# Nanobody design against a Trm112 family protein from Nitrosopumilus sp.

Target, a Trm112 family protein from Nitrosopumilus sp.: MKKKMMEILVCPIDKHFPLEIFESNSKKDLVIEGALYCSECSRFYPILEEIPILLPDELRDKKQDLAFLENNKKILPEKIVNNALPWHL

Starting nanobody, numbered sequentially along the chain: EVQLVESGGGLVQAGESLRLSCAASGSLEDVIEIGWYRQPPGKQREGVAAIDVINRTYYAESVKGRFAISKANAKNTVYLQMNSLRPEDTAVYYCKVFQFPGEYWGQGTQVTVSS

Modelled complex:
């Protein structure tokens, strides 16, 4: 994901802007893996293989999302890993 | 701006299949994801399936194993193959594109599944 996309990305649930970004793996202006966070609804959205997963809860893959949190728990903030919606560790 | 037109809806019996198509007026290569949503009678619109630019697919639990989303970028078209249809799949089905700075919706196509 290009970091400049943060200038336009909104929460798919409540349309809140701006989203927060936390980078787990990045190169210059490109985020390969990380998380987006909506401060209004407390949802996180993984960035995997450079593509953000900006989907409503019913289309989210719980097993994939929990695995993502496990793999990134040392880098991502507690508000995402332990407290975010739609699920957390 | 993208215009979306759904087709392939109709009346079928439980256990039968339908294939929905969504034709887009522009390229699907630049969208974050494109998907199918449905609105059952008297209920809120809900997500059914989505596919992203690198062909990752996502499904609602109620349709996993029965429905399959796909896209043909050369035709600017997204498909929803619906197998083993049930009466509870009765809804208006909408195609949606998430492309910055907004989302775009089709007009919907009615799917009715009788017992």
């Amino acid at each position: 994901m290009k970091k400049k996309m943060m200038e336009i990305l909104v929460c798919p649930i409540d349309k809140h802007f701006p989203l927060e970004i936390f980078e787990s793996n990045s190169k210059k202006d490109l985020v390969i893996e990380g998380a987006l966070y909506c401060s209004e609804c407390s949802r996180f959205y993984p960035i995997l293989e450079e593509i953000p997963i900006l989907l409503p809860d019913e289309l989210r893959d719980k097993k994939q999302d929990l695995a993502f949190l496990e793999n990134n728990k040392k880098i991502l903030p507690e508000k995402i890993v332990n407290n975010a919606l739609p699920w957390h560790l | 701006e993208v215009q979306l037109v759904e087709s392939g809806g109709g009346l079928v019996q439980a256990g039968e299949s339908l294939r929905l198509s969504c034709a887009a007026s522009g390229s699907l290569e630049d969208v974050i994801e494109i998907g199918w949503y449905r609105q059952p009678p008297g209920k809120q619109r809900e997500g059914v399936a989505a596919i992203d630019v690198i062909n990752r697919t996502y499904y609602a639990e109620s349709v996993k194993g029965r429905f399959a989303i796909s896209k043909a970028n050369a035709k600017n078209t997204v498909y929803l193959q619906m197998n083993s249809l049930r009466p509870e799949d009765t809804a208006v089905y909408y195609c949606k594109v998430f492309q910055f700075p907004g989302e775009y919706w089709g007009q919907g196509t009615q799917v009715t599944v009788s017992s």

Every structure and binding outcome on this page is computed; no measured affinity supports any of them.

## 1. I to L at position 32, E to I at position 33, E to D at position 103

Scored with all three mutations, the variant is predicted to be inconsequential: about level with the starting design, which stays the current lead. In CDR1, I32 only grazes the target's M5 and P52, while L32 settles firmly against both. E33, also in CDR1, sits against the target's L55, and I33 reaches I53 as well. In CDR3, D103 keeps E103's salt bridge with the target's K15, presumably because it keeps the negative charge. The R56 hydrogen bond to the backbone of I51 is lost, which may offset the gains.

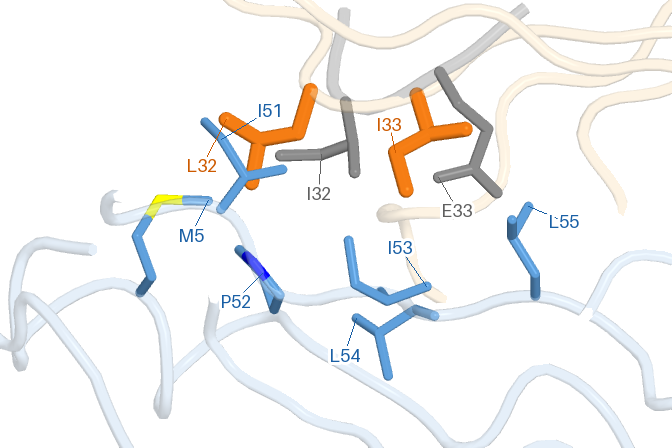
Close-up of E to I at position 33 and I to L at position 32, with the old side chains gray, the new ones orange and the target's M5, I51, P52, I53, L54 and L55 blue. Here and below, any dashes link polar atoms that lie close in one sampled model; the text follows the consensus of the predictions, so the two can differ.

## 2. I to F at position 32, E to I at position 33, P to G at position 101

This set of changes is predicted to help binding, and the variant becomes the current lead, carrying F32, I33 and G101 forward. F32 lies against the target's M5 and P52, which I32 only brushed. I33 again touches I53 and L55. In CDR3, P101 has no lasting contact and G101 merely skims I8. Elsewhere, the binder's Y58 gains a hydrogen bond to the target's Q64. A large aromatic plausibly suits the nonpolar surface near position 32, but the three mutations are not separated.

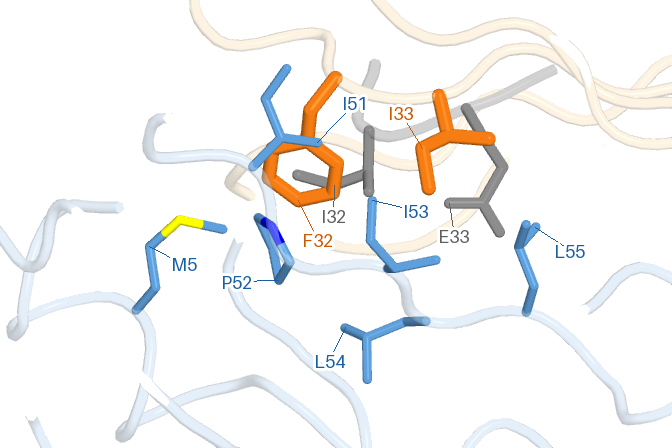
Close-up of I to F at position 32 and E to I at position 33, with the target's M5, I51, P52, I53, L54 and L55.

## 3. F to V at position 32, R to L at position 56, F to D at position 100

The effect of this trio on predicted binding, judged against the current lead, is a large reduction, so the lead stands. V32 keeps P52 but drops M5. In CDR2, R56 hydrogen-bonds to the backbone of the target's L48 and rests against that residue; L56 does neither. In CDR3, F100 sits among K4, M5 and I8, where D100 makes only glancing contact. A small, charged side chain is probably a poor substitute for an aromatic there, though the blame cannot be divided.

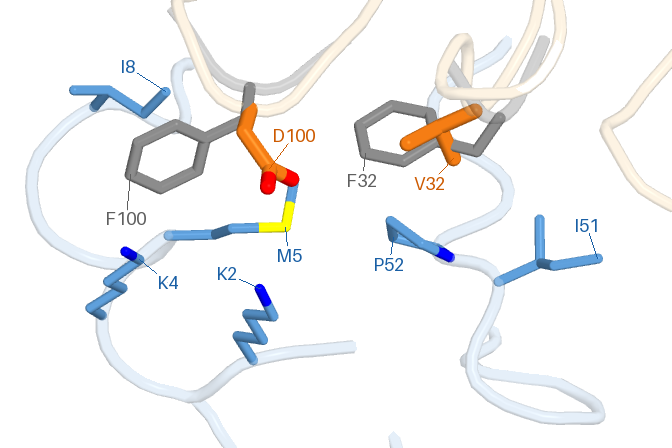
Close-up of F to V at position 32 and F to D at position 100, with the target's K2, K4, M5, I8, I51 and P52.

## 4. V to F at position 53, R to I at position 56, G to A at position 101

In this variant, the modelled interaction with the target is much weakened, and the current lead is kept. V53, in CDR2, rests against the target's I51, which F53 hardly meets. I56 loses both of R56's contacts with L48, probably because a nonpolar side chain cannot supply the hydrogen bond. A101 gives up G101's faint touch on I8. The binder's Y58 also loses L59, D61 and its hydrogen bond to Q64.

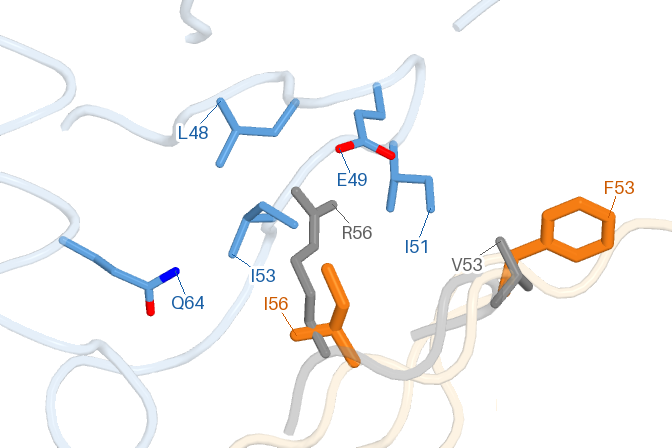
Close-up of R to I at position 56 and V to F at position 53, with the target's L48, E49, I51, I53 and Q64.

## 5. F to L at position 32, F to V at position 100, E to D at position 103

Re: these three on this binder, it is predicted to bind the target more loosely, and the current lead remains. L32 holds the same M5 and P52 contacts as F32, and D103 still pairs with K15. The clearest local loss is at position 100, where V100 has no stable contact in place of F100's three, K4, M5 and I8. V is perhaps too small to fill that space, but Y58 also loses L59 and D61.

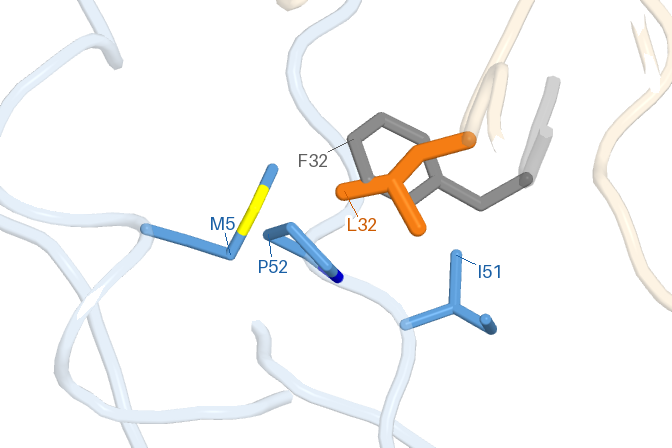
Close-up of F to L at position 32, with the target's M5, I51 and P52.

## 6. D to G at position 30, F to Q at position 98

Scored together, these two mutations are predicted to be beneficial; the variant becomes the current lead, and G30 and Q98 carry forward. In CDR1, D30 forms a salt bridge with the target's K2, and G30, lacking a side chain, gives it up. In CDR3, F98 lies against L54, whereas Q98 hydrogen-bonds to that residue's backbone. This polar contact may outweigh the lost salt bridge, but the pair is never split. F32 now also meets I51, and Y37 meets L59.

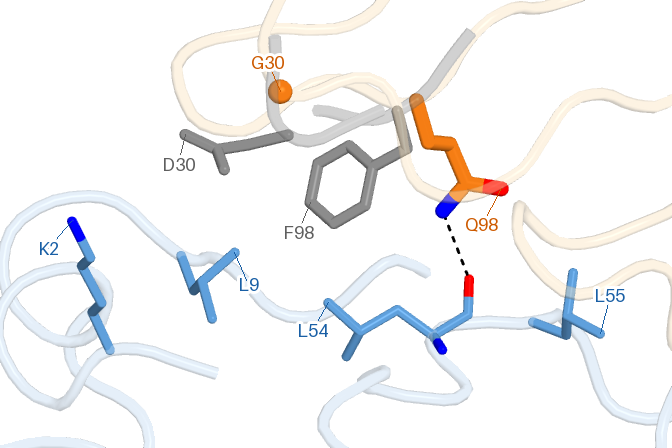
Close-up of F to Q at position 98 and D to G at position 30, with the target's K2, L9, L54 and L55.

## 7. I to M at position 54, Y to N at position 58, Q to L at position 98

This combination is predicted to hurt binding badly, leaving the current lead in place. In CDR2, M54 keeps I51 but loses E49. Y58 contacts I53, L55 and D61 and hydrogen-bonds to Q64; N58 retains none of these and touches only L59. L98 still meets L54 but without Q98's hydrogen bond. The small N, with no aromatic ring, likely leaves much of Y58's nonpolar contact unfilled.

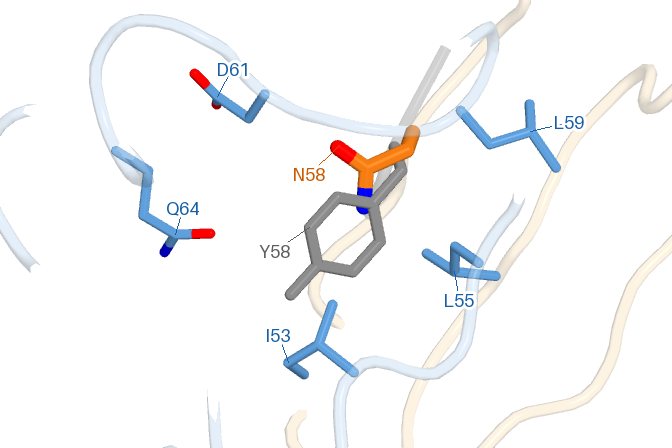
Close-up of Y to N at position 58, with the target's I53, L55, L59, D61 and Q64.

## 8. R to Q at position 56, Y to F at position 58

The effect of this pair on predicted binding, judged against the current lead, is a reduction, and neither mutation is kept. R56 now adds a salt bridge with the target's E49 to its contacts with L48. Q56 loses all of these and hydrogen-bonds to Q64 instead. F58 keeps I53 and L55 and gains L59, but loses D61 and the Q64 hydrogen bond. Q carries no charge to pair with E49, which may explain part of the drop.

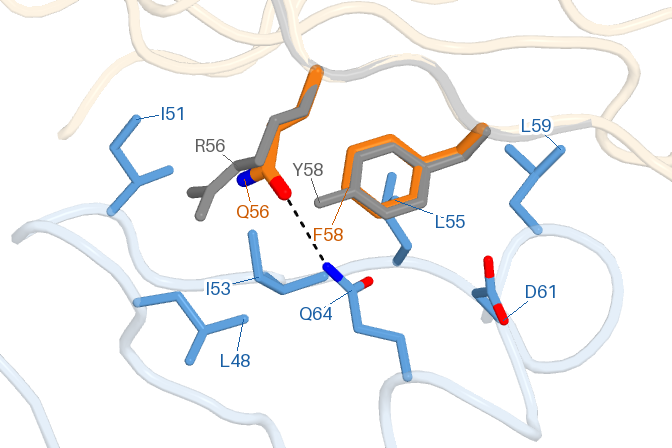
Close-up of Y to F at position 58 and R to Q at position 56, with the target's L48, I51, I53, L55, L59, D61 and Q64.

## 9. F to K at position 32, D to Y at position 52

In this variant, the modelled interaction is much weakened, and the current lead holds. F32 touches I51, P52 and L54; K32 keeps only I51. In CDR2, D52 touches I51, while Y52 adds I53, L55 and a hydrogen bond to the backbone of L54. Those gains do not rescue the design. A charged K is probably a poor fit among nonpolar neighbors, and contacts from I33 and A50 to L55 also vanish.

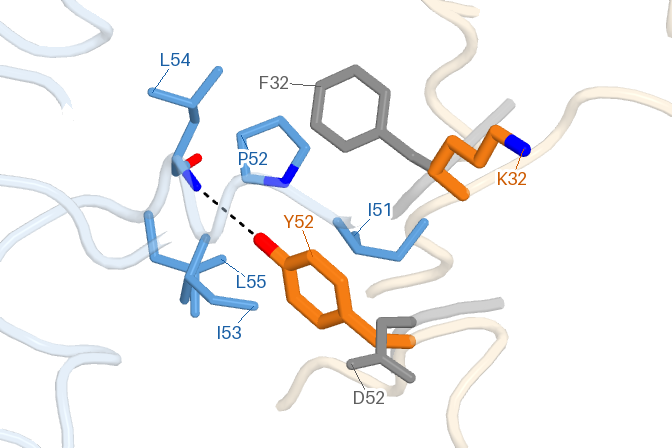
Close-up of D to Y at position 52 and F to K at position 32, with the target's I51, P52, I53, L54 and L55.

## 10. D to G at position 52, E to Q at position 103

Re: this pair on the nanobody, it is predicted to bind the target far more loosely, so the current lead is unchanged. G52 loses D52's contact with I51. Q103 loses the salt bridge with K15, as expected for a side chain without a charge. R56 also trades its L48 contacts for a hydrogen bond to Q64, so the damage reaches beyond the two mutated positions.

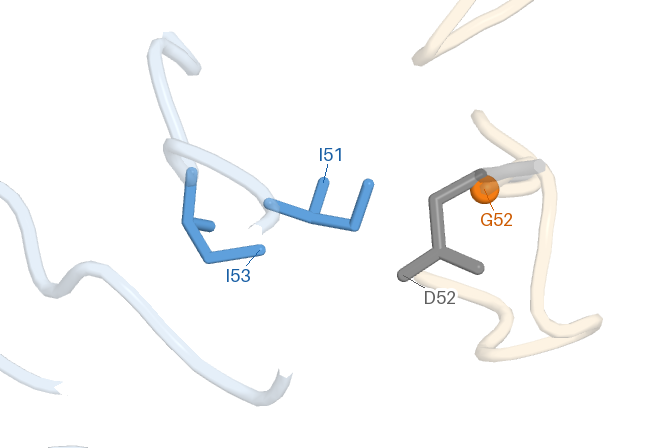
Close-up of D to G at position 52, with the target's I51 and I53.

## 11. F to L at position 32, Y to M at position 58

Scored as a pair, these mutations are predicted to be strongly detrimental, and the current lead stays. L32 keeps P52 but not I51 or L54. M58 keeps L55 alone, giving up I53, D61 and the hydrogen bond to Q64, which its side chain is poorly suited to make. The binder's Q98 also loses its hydrogen bond to the backbone of L54.

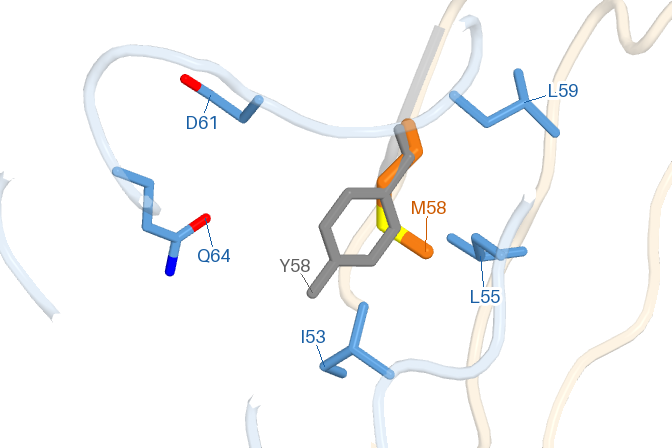
Close-up of Y to M at position 58, with the target's I53, L55, L59, D61 and Q64.

## 12. V to L at position 53, R to I at position 56, Y to R at position 58

This triple change is predicted to hurt binding severely, and the current lead is retained. L53 keeps V53's contact with I51. I56 loses everything R56 provides: both L48 contacts and the E49 salt bridge. R58 preserves the Q64 hydrogen bond and I53 and gains L59, but loses L55 and D61. The uncharged I cannot pair with E49, a likely contributor, though position 58 changes too.

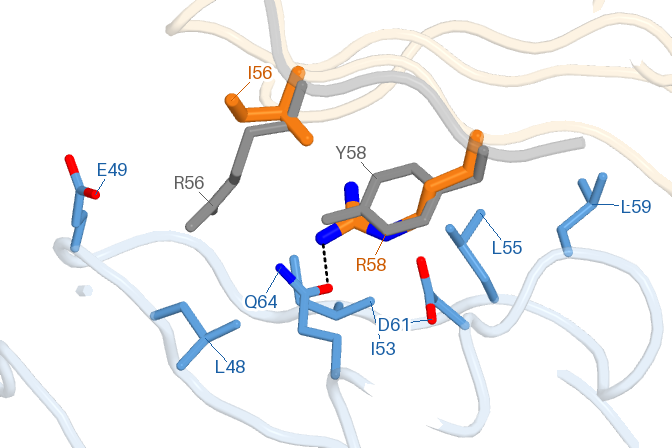
Close-up of Y to R at position 58 and R to I at position 56, with the target's L48, E49, I53, L55, L59, D61 and Q64.

## 13. D to G at position 52, F to V at position 100, E to R at position 103

The effect of these three on predicted binding, judged against the current lead, is a large reduction, and none is adopted. G52 again loses I51. F100 now spans M1, M5, L9 and P52, while V100 touches only I8. R103 loses the salt bridge with K15, and two positive charges probably repel each other. A new salt bridge between the binder's E29 and the target's K4 does not compensate.

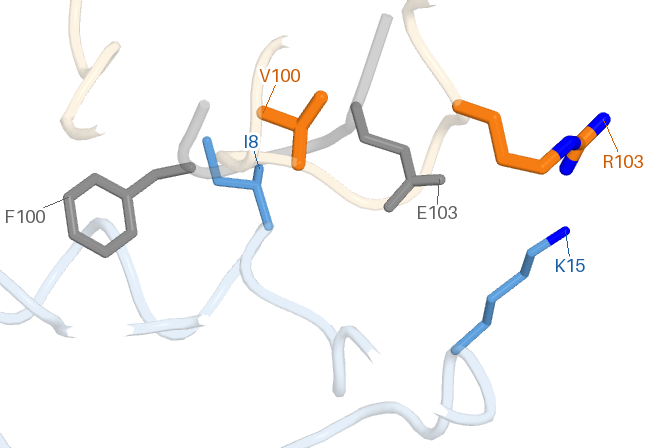
Close-up of F to V at position 100 and E to R at position 103, with the old binder laid onto the new pose and the target's I8 and K15.

## 14. F to R at position 32, G to Y at position 101

In this variant, the modelled interaction is much weakened, and the current lead survives. R32 keeps I51 but loses P52 and L54, perhaps because its charge suits nonpolar surroundings poorly. Y101 has the same slight touch on I8 as G101, despite its larger side chain. The R56 salt bridge with E49 and the Q98 hydrogen bond to L54 also disappear.

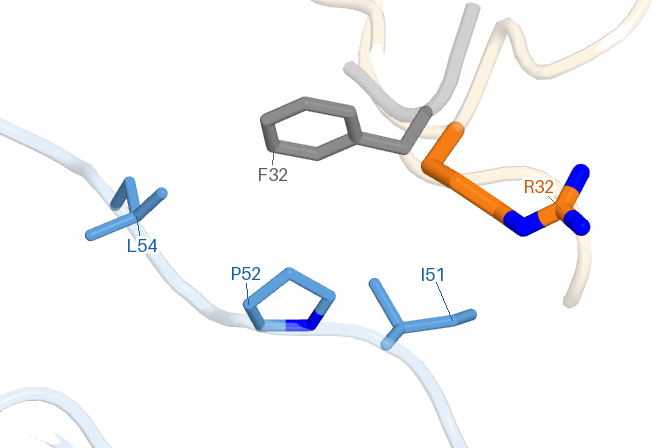
Close-up of F to R at position 32, with the target's I51, P52 and L54.

## 15. I to S at position 54, F to Y at position 100, G to L at position 101

Re: these three on this binder, it is predicted to bind the target about as well as the current lead, which is not replaced. S54 swaps I54's contacts with E49 and I51 for a hydrogen bond to E49. Y100 keeps M5 but drops M1, L9 and P52, and L101 still only skims I8. Y retains an aromatic ring, which may help it stand in for F, and new contacts from F32, I33 and Y58 may also compensate.

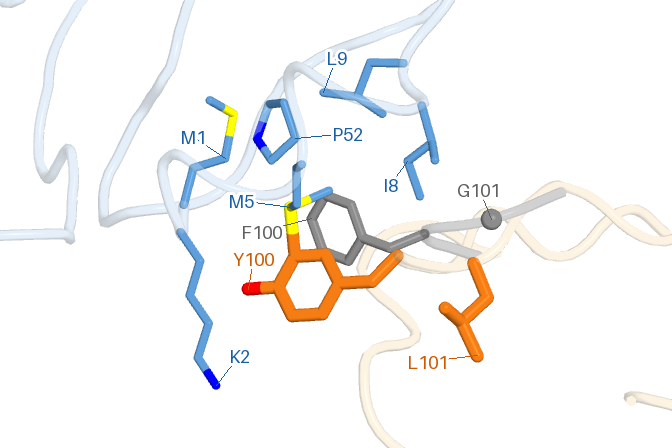
Close-up of F to Y at position 100 and G to L at position 101, with the target's M1, K2, M5, I8, L9 and P52.

## 16. F to I at position 32, Y to W at position 58, G to P at position 101

Scored together, these mutations are predicted to be detrimental, and the current lead continues. I32 trades I51 and L54 for M5 while keeping P52. W58 retains I53 and L55 and gains L59, but loses D61 and the Q64 hydrogen bond; that lost polar contact may matter more than the added nonpolar one. P101 changes little at I8, though F100 loses M1 and P52.

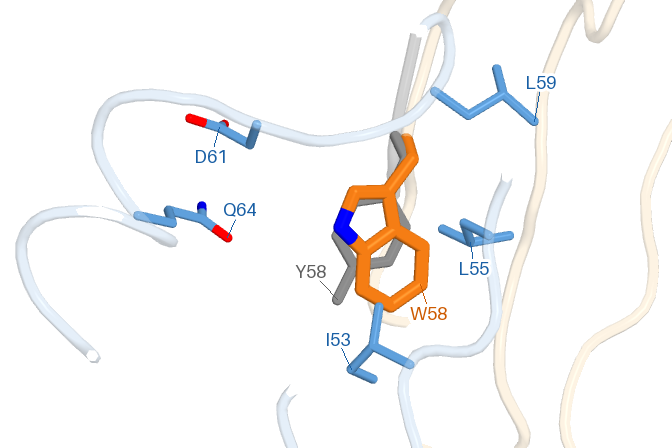
Close-up of Y to W at position 58, with the target's I53, L55, L59, D61 and Q64.

## 17. F to I at position 32, V to I at position 53

This pair is predicted to be neutral for binding, so the current lead stays as it is. I32 keeps only P52 of F32's three contacts, while I53 holds V53's place against I51. I33 gains I53 and L54, but Y37, A50 and D52 each lose a contact. Both replacements stay nonpolar, which may be why the surface tolerates them.

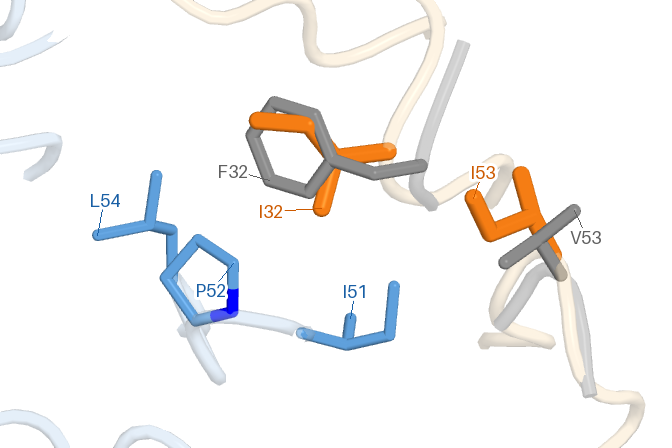
Close-up of F to I at position 32 and V to I at position 53, with the target's I51, P52 and L54.

## 18. D to Y at position 52, F to E at position 100

The effect of this pair on predicted binding, judged against the current lead, is a large reduction; neither mutation carries forward. Y52 keeps I51 and adds I53 and L55. E100 keeps only M5, losing M1, L9 and P52, probably because a charged side chain suits that nonpolar group badly. Y37 and A50 also lose their contacts with L59 and L55.

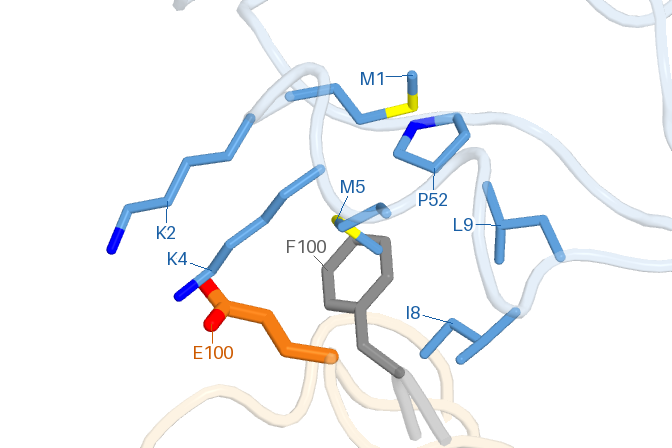
Close-up of F to E at position 100, with the target's M1, K2, K4, M5, I8, L9 and P52.

## 19. I to R at position 54, Q to F at position 98, F to W at position 100

In this variant, the modelled interaction is weakened, and the current lead is kept. R54 holds I51 and gains a salt bridge with E49. F98 touches V10 and loses Q98's hydrogen bond to the backbone of L54, which a nonpolar ring cannot replace. W100 meets M5 and I8 but not M1, L9 or P52. The loss at position 98 may contribute, but the mutations are not tested apart.

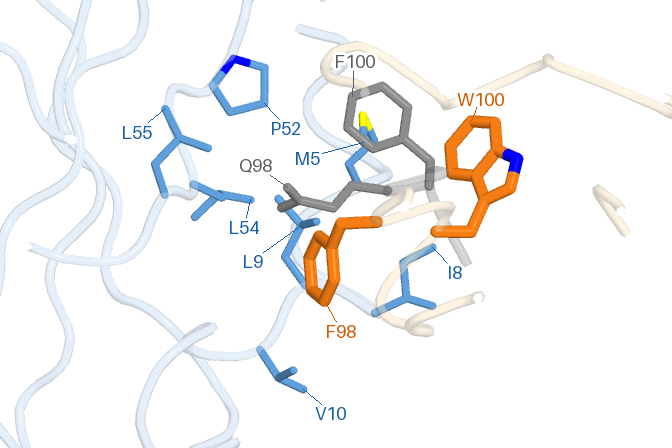
Close-up of F to W at position 100 and Q to F at position 98, with the target's M5, I8, L9, V10, P52, L54 and L55.

## Final design

The best design overall is the lead set in trial 6, carrying G30, F32, I33, Q98 and G101, and it is predicted to bind far better than the start: EVQLVESGGGLVQAGESLRLSCAASGSLEGVFIIGWYRQPPGKQREGVAAIDVINRTYYAESVKGRFAISKANAKNTVYLQMNSLRPEDTAVYYCKVQQFGGEYWGQGTQVTVSS

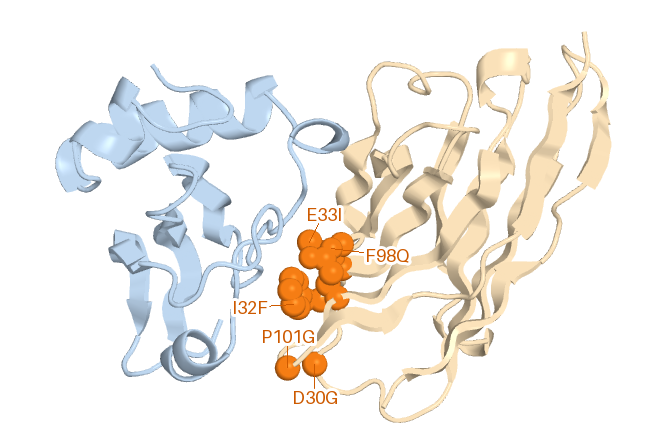
The whole final complex, target pale blue and binder pale orange, with the side chains that differ from the start as orange spheres.

## What this target wants from a binder

The predictions favor a largely nonpolar surface framed by a few well-placed polar contacts. Because every trial combines mutations, these lessons are tendencies, not isolated effects.

At position 32, F suits the target's I51, P52 and L54. I is tolerated in one pairing, but K and R appear only in much weaker variants. I33 adds nonpolar contact with L55. At position 100, an aromatic is favored near M1, M5, L9 and P52: Y holds up in one combination, W does not, and V, D and E all accompany losses.

R56 is best kept for L48 and E49, since L, I and Q all lose those contacts in weaker variants. Y58 combines nonpolar contact with a hydrogen bond to Q64, and none of N, F, M, R or W matches it. Q98 is favored for its hydrogen bond to the backbone of L54.

A negative charge at 103 pairs with K15; D keeps that bond, while Q and R lose it. D52 is worth keeping, as G and Y both come with large losses, although Y gains contacts and the reason is unclear. At 53, V or I fits against I51. Position 54 looks more flexible, and 101 offers little direct contact whatever it carries.

The main things to avoid are charge at 32 or 100, loss of the polar groups at 56, 58 and 98, and loss of the negative charge at 103.